Mutating a helical minibinder against a UbiC transcription regulator-associated domain

The starting design is a 64-residue minibinder that lays two helices across strands and neighboring loops of its target, a UbiC transcription regulator-associated domain-containing protein from unclassified Candidatus Rokubacteria. All structures here are models, and the effects on binding are estimated from them without experimental testing.

Target sequence: MLYRHAGRGTFSTPTPGGGDRKLRVIGSVGDMVAMGEETWFKLLSREVVPVPANIAQALRLPPGSTAFRVVGVRHADNGPFQHVTAYVPEAIGRALSDEDLSKTSMIGAIERHFATSIKFMEQVTEATLAPRHVAELLQIRPRTPLLLFERTYFALSGEPVEHAQTYQTSRRYPYRMVLSRAERRS

Starting binder: HKTRKEREMDNEKALVILQSAADAYNALFDKAMNSDDAEYAERVERELETILDMAFELAERLMR

Co-folded model of the target and the binder:
């Protein structure tokens, strides 16, 4: 069985403060970890930075706070397919090594290092045009249409542990193979 | 062989397709959040991935 959250994502499990949350995605956190066996993350930077107000709010940090920012590009055999900017609370970010970040997803590294699990995630998805710097890193033309995922992950405690902004291209080789097999079985 | 204006028009169509898929994805995600049925939630997860992958395939065809 793949690492999907179907068994973990059974929604009989209560969430802290969960009655007021509408945009929790079941199982999607685990899919990126399983795809990591055939993908890898090229780390571009990791540093403590002031966070934009919306990200501070998502992480429940005071305005003007800093956070640990990780920027990188995930690759599959057919090339780069995700540009990721992830913000984590400083204590979490300082505990993760470059190897942790390059070998697994950010969430997988957090779960392993802190012996915790993600309880739920909030996600907003939108289409957007690739900014020039993102397009260069993804080897596509500027203004190519992409999906942008904005995700906030919450630990079992209910505390937010990561906010990630991910530009996603169609170069999702592992996902496309899975869809092709599923379509044949249907 | 496409001109710049033709590429921009095709990108606009692809953007509309991707945004429509994103809207459907967000709505279906909301339904999964309100379900206690594990089998339903698993189906929704697969449908979410399928919606996005099909939208990407169509968008790619338009941009070629």
């Amino acid at each position: 069985m793949l690492y999907r959250h179907a068994g973990r994502g059974t929604f009989s499990t209560p969430t802290p403060g969960g009655g007021d949350r509408k945009l929790r995605v079941i199982g999607s956190v685990g899919d990126m970890v399983a795809m990591g066996e055939e993908t890898w993350f090229k780390l571009l930077s990791r540093e403590v930075v002031p966070v934009p107000a919306n990200i501070a709010q998502a992480l429940r940090l005071p305005p003007g706070s800093t956070a640990f920012r990780v920027v990188g590009v995930r690759h599959a055999d057919n090339g780069p397919f995700q540009h990721v900017t992830a913000y984590v609370p400083e204590a979490i970010g300082r505990a993760l090594s470059d190897e942790d970040l390059s070998k697994t997803s950010m969430i997988g590294a957090i779960e392993r290092h802190f012996a915790t699990s993600i309880k739920f995630m909030e996600q907003v998805t939108e289409a957007t045009l690739a900014p020039r710097h993102v397009a260069e890193l993804l080897q596509i033309r500027p203004r190519t249409p992409l999906l942008l995922f904005e995700r906030t992950y919450f630990a079992l405690s209910g505390e937010p542990v990561e906010h990630a902004q991910t530009y996603q291209t169609s170069r999702r080789y592992p996902y496309r193979m899975v869809l092709s097999r599923a379509e044949r079985r249907s | 062989h496409k001109t710049r204006k033709e590429r921009e028009m095709d990108n606009e169509k692809a953007l509309v397709i991707l945004q429509s898929a994103a809207d459907a994805y967000n709505a279906l995600f909301d339904k999964a959040m309100n379900s206690d049925d594990a089998e339903y939630a698993e189906r929704v997860e697969r449908e979410l991935e399928t919606i996005l992958d099909m939208a990407f395939e169509l968008a790619e065809r338009l941009m070629r």

On the first helix, L15 and L18 rest against target P145, Q19 and N26 hydrogen bond to the backbone of target A127 and T125, and Y25 hydrogen bonds to target Q123. On the second, L52 and F56 meet a hydrophobic patch around target L147. This design is the first parent, and a mutant replaces its parent only by improving on it.

The mutant N26D/F56V/E57I is predicted to weaken binding greatly. In the parent, N26 bonds to the target backbone, F56 covers target L147, T169 and S170, and E57 has no lasting contact. The mutant cannot be placed reliably. Losing the aromatic ring is a plausible cause, but the three effects cannot be separated.

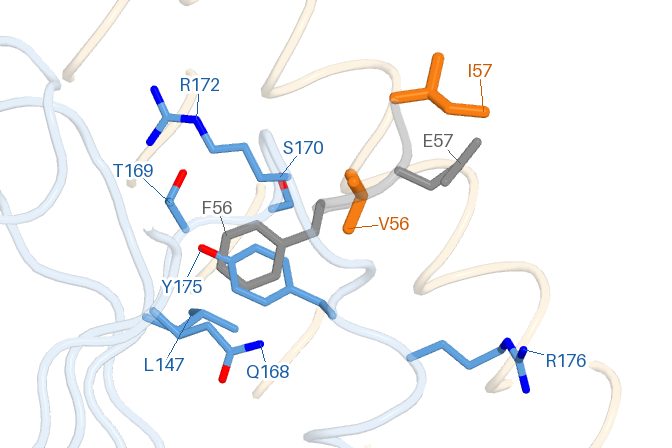
F56V and E57I near target L147, T169 and S170, with old side chains gray, new ones orange and target residues blue. Throughout, dashed lines are the polar contacts of just the one model drawn; some don't hold up in repeat predictions, and the text doesn't count them.

For F29I/M33E/E60D, predicted binding roughly holds. Where M33 only packed, E33 forms salt bridges with target K22 and R24, though it also approaches the like charge of target E122. I29 loses the contact with target V25, and the shorter D60 loses the hydrogen bond to target S170. Gains and losses may cancel, and the parent stays.

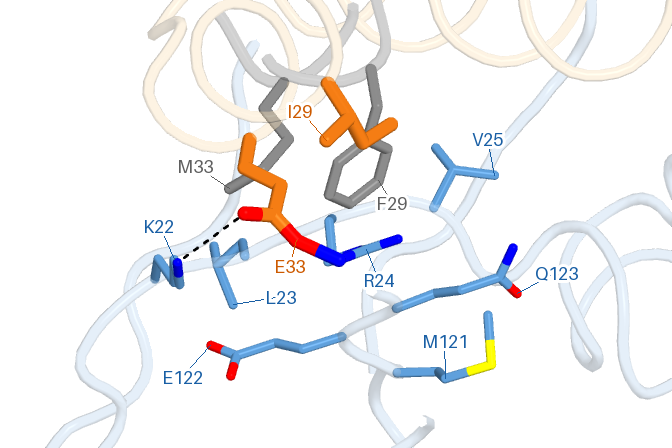
M33E and F29I with target K22, R24, V25 and E122.

The R7K/Q19L mutations severely compromise predicted affinity. Lysine retains the positive charge that lay beside target R141, whereas leucine cannot reproduce the hydrogen bond from Q19 to target A127. That loss may matter, but the model offers no dependable arrangement in which to check it.

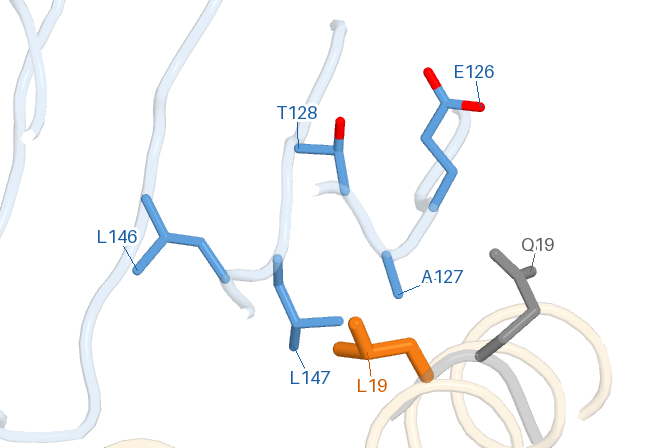
Q19L, superimposed on the parent's pose, near target E126, A127 and T128.

The L18R/M33Q/D53W mutant's computed affinity falls sharply, and its position on the target becomes uncertain. Arginine brings a charge to where L18 lay against nonpolar target P145 and L146. Tryptophan cannot keep the salt bridge from D53 to target R172, and glutamine replaces a methionine lying along target K22 to R24. Any of these could contribute.

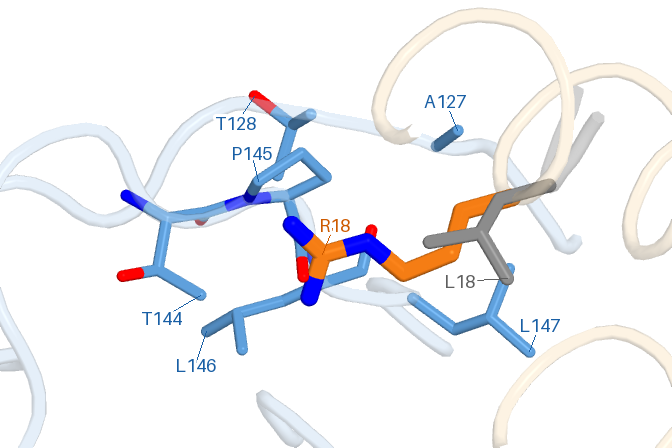
L18R, superimposed on the parent's pose, near target P145, L146 and L147.

In mutant A22I/Y25P/L52M, modeled binding is diminished. The binder sits differently: I22 adds a contact with target A127, M52 trades target L147 and F149 for target Y175, and P25 loses the bond to target Q123. Proline also lacks the backbone hydrogen that a helix needs, so it may distort this one.

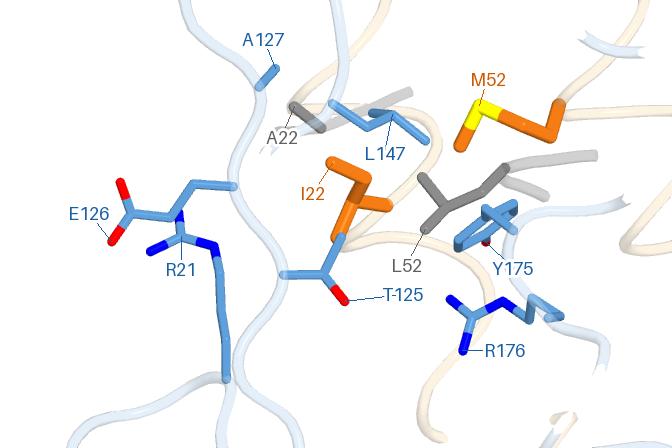
A22I and L52M with target T125, A127, L147 and Y175.

Relative to the parent, F29V/R46K is expected to be a poorer binder. F29 leaned on target V25, while the smaller valine only grazes target T10 and L23 in a shifted pose. Neither residue at position 46 holds a contact, which makes the missing ring the likelier cause.

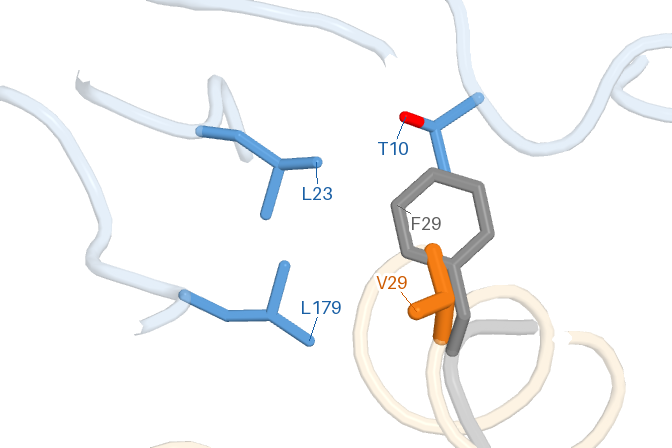
F29V near target T10, L23 and L179, with the parent superimposed on the mutant's pose.

Q19R/N26D/A32E weakens predicted binding. D26 keeps the backbone bond to target T125 and adds another hydrogen bond to that residue, while E32 finds no partner. However, R19 loses the bond to target A127, and as the binder shifts, Y25 loses its bond to target Q123. These losses may outweigh the gain.

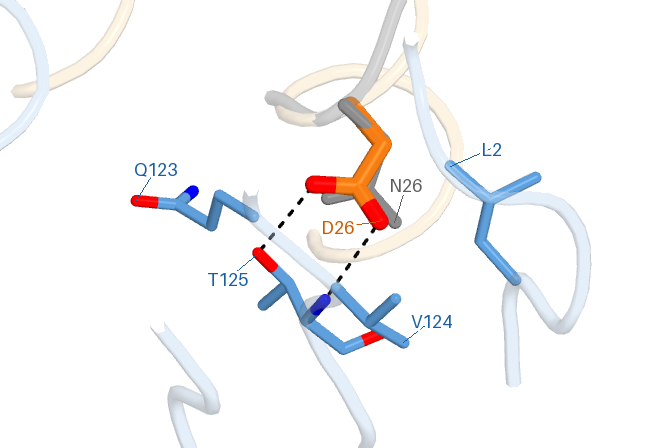
N26D with target Q123, V124 and T125.

For L15F/M33K, predicted binding improves. F15 touches the same target residues as leucine did, A127, T128, L129 and P145, and its broader ring may fill this largely nonpolar site better. K33 leaves the positive stretch at target K22 to R24 for acidic target E122. The binder shifts, bringing L18 onto target L147 and Y25 onto target T125. Neither mutation can be credited alone, and both pass into the new parent.

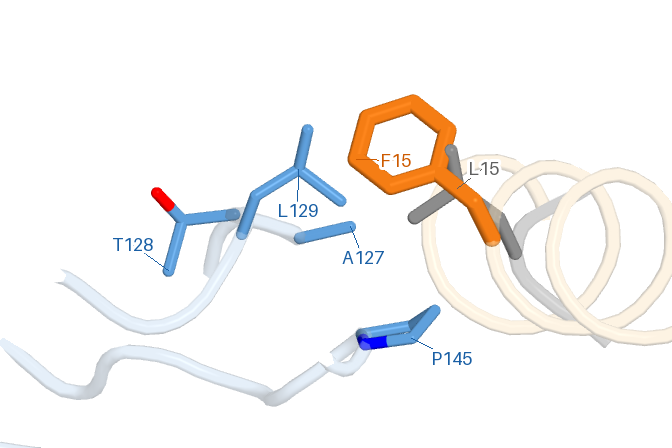
L15F with target A127, T128, L129 and P145.

The Q19K/A41V/E49N mutations boost computed affinity. V41 reaches target L23 and L179, a hydrophobic contact that alanine lacked and a plausible source of the gain. N49 brushes target Y175, where glutamate had no stable partner. Q19 no longer makes its hydrogen bond in this parent, so K19 may sacrifice little by only skimming target A127. All three are carried forward.

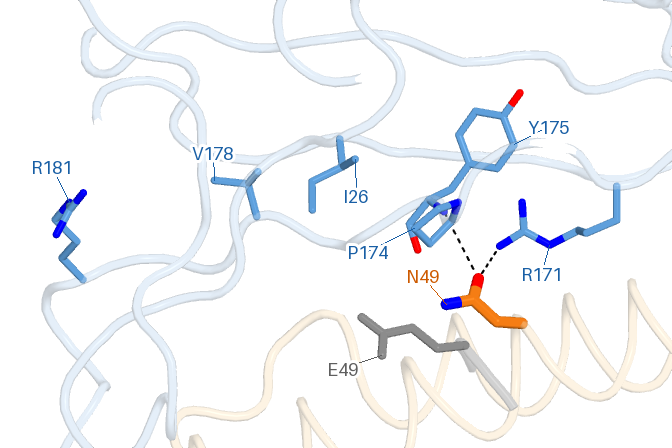
E49N near target P174, Y175 and V178.

The N11D/E45N/D53N mutant's predicted affinity increases. D11 stays against target P145 and adds a salt bridge to target R141. Position 45 leaves target L23 to bond with the backbone of target L179, and position 53 exchanges a salt bridge with target R171 for a bond to the backbone of target Y175. Unlike a carboxylate, asparagine can both donate and accept hydrogen bonds, which may suit this loop. Y25 also gains a bond to target Y175. This mutant becomes the parent.

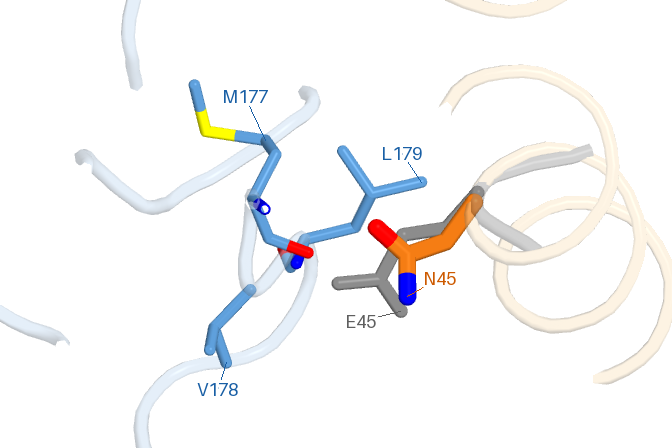
E45N near target M177, V178 and L179, with the earlier binder superimposed on the mutant's pose.

In mutant K5A/N34A/E60G, modeled binding is reduced. K5 and N34 had little or no contact, but E60 lay against target R171, and glycine gives this up. Glycine may also loosen the helix, consistent with a shift that breaks the bonds from Y25 to target Y175 and from N45 to target L179.

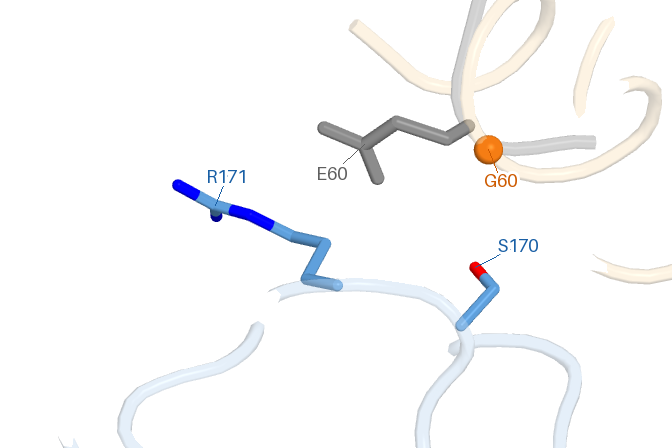
E60G with target S170 and R171.

Relative to the parent, N34A/L48R is predicted to be a far poorer binder. A34 loses a glancing contact with target K22 to R24, and R48 presses on target L179, which leucine hardly reached. The contacts alone do not explain so large a drop, though a charge against a hydrophobic side chain may be costly.

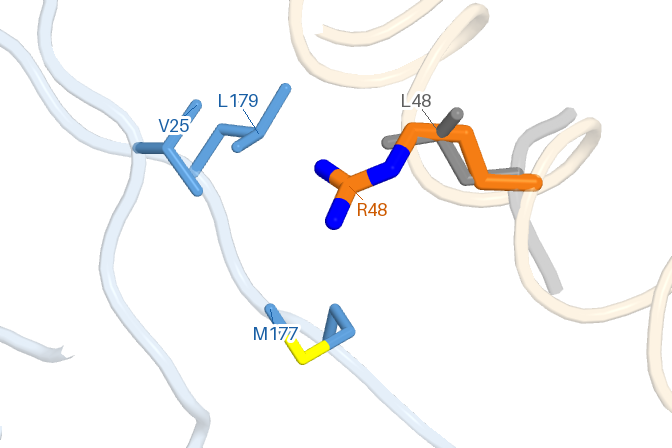
L48R with target V25, M177 and L179.

F15R/N45T/E60L greatly weakens predicted binding, and no reliable complex emerges. Arginine puts a charge in place of the ring beside target P145, threonine may not reach the backbone of target L179 as N45 did, and leucine removes the acid next to target R171.

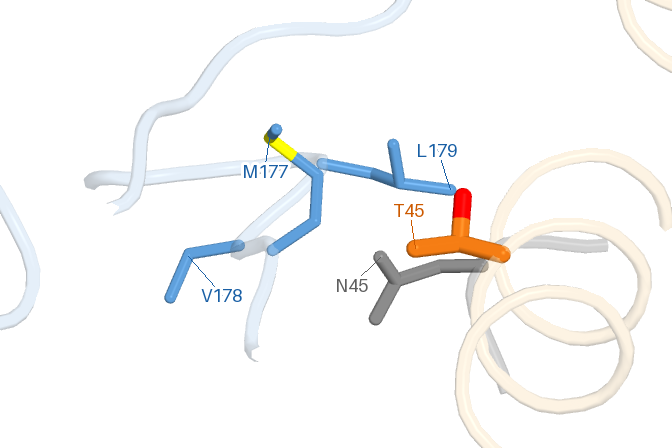
N45T, superimposed on the parent's pose, near target M177, V178 and L179.

For D11N/N26A/N34T, computed binding worsens markedly. N11 loses the salt bridge to target R141, A26 loses the backbone bond to target T125, and T34 gives up only faint contacts. Removing two polar anchors together probably accounts for much of the decline, despite a new salt bridge from E60 to target R171.

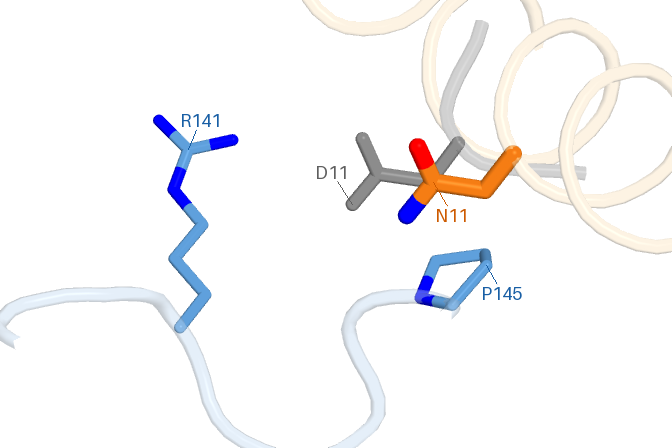
D11N with target R141 and P145.

The N26L/E42R/L52W mutations severely compromise expected affinity, leaving the binder without a well-defined placement. Leucine cannot make the bond from N26 to target T125, and tryptophan may be too bulky for the space L52 occupied among target L147, F149 and Y175. E42 had no persistent contact to lose.

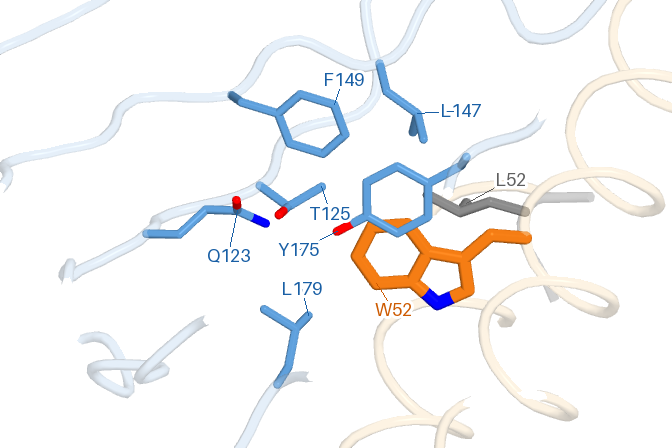
L52W with target L147, F149 and Y175.

The D11E/F15A/F56R mutant's predicted affinity drops steeply. E11 preserves the salt bridge to target R141, but A15 retains only target P145 from the site that F15 filled. R56 lies along target S170, P174 and Y175, no longer covering target L147, and Y25 loses its hold on target Y175. The loss of aromatic packing is the likely explanation.

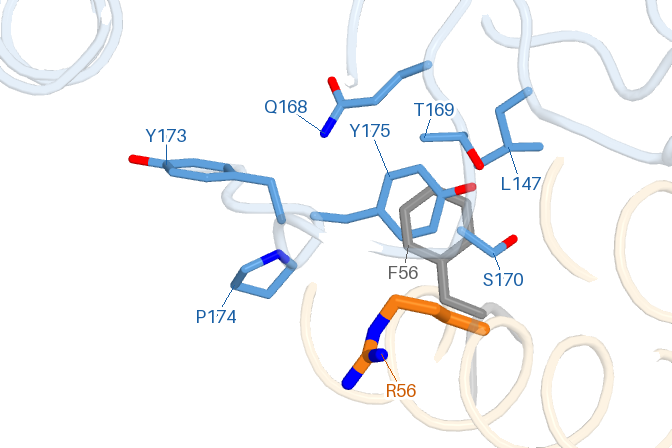
F56R with target L147, S170, P174 and Y175.

The best design therefore carries N11D, L15F, Q19K, M33K, A41V, E45N, E49N and D53N. Its interface is modeled with confidence, and it is predicted to bind far better than the starting design.

Final binder: HKTRKEREMDDEKAFVILKSAADAYNALFDKAKNSDDAEYVERVNRELNTILNMAFELAERLMR

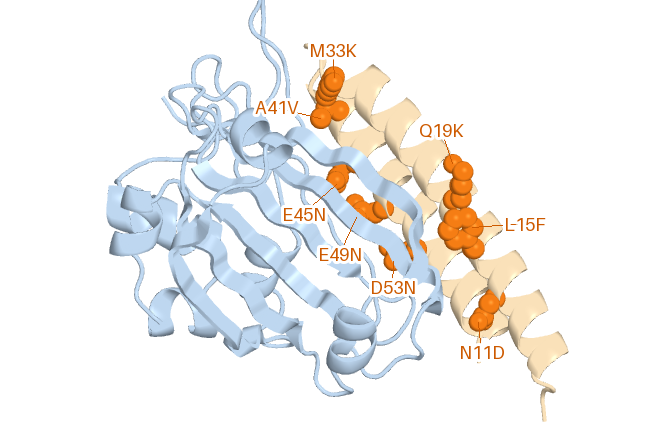
The final complex, with the target pale blue, the binder pale orange and the side chains changed from the start as orange spheres.

The predictions favor a binder with a hydrophobic center: phenylalanine at 15 and leucine at 18 around target P145, and leucine at 52 and phenylalanine at 56 around target L147. Aromatic Y25 and F29 extend the interface over target Q123, and valine at 41 reaches target L23. Around this center, the models favor asparagines at 26, 45, 49 and 53, bonded to the backbone of target T125, L179, M177 and Y175 respectively, and an acid at 11 facing target R141.

They disfavor designs with arginine at hydrophobic positions 15, 18, 48 or 56, small side chains in place of the phenylalanines, tryptophan at 52, nonpolar residues at 26, or helix breakers at 25 and 60. Because every mutant combines several mutations, each single-position preference remains an inference.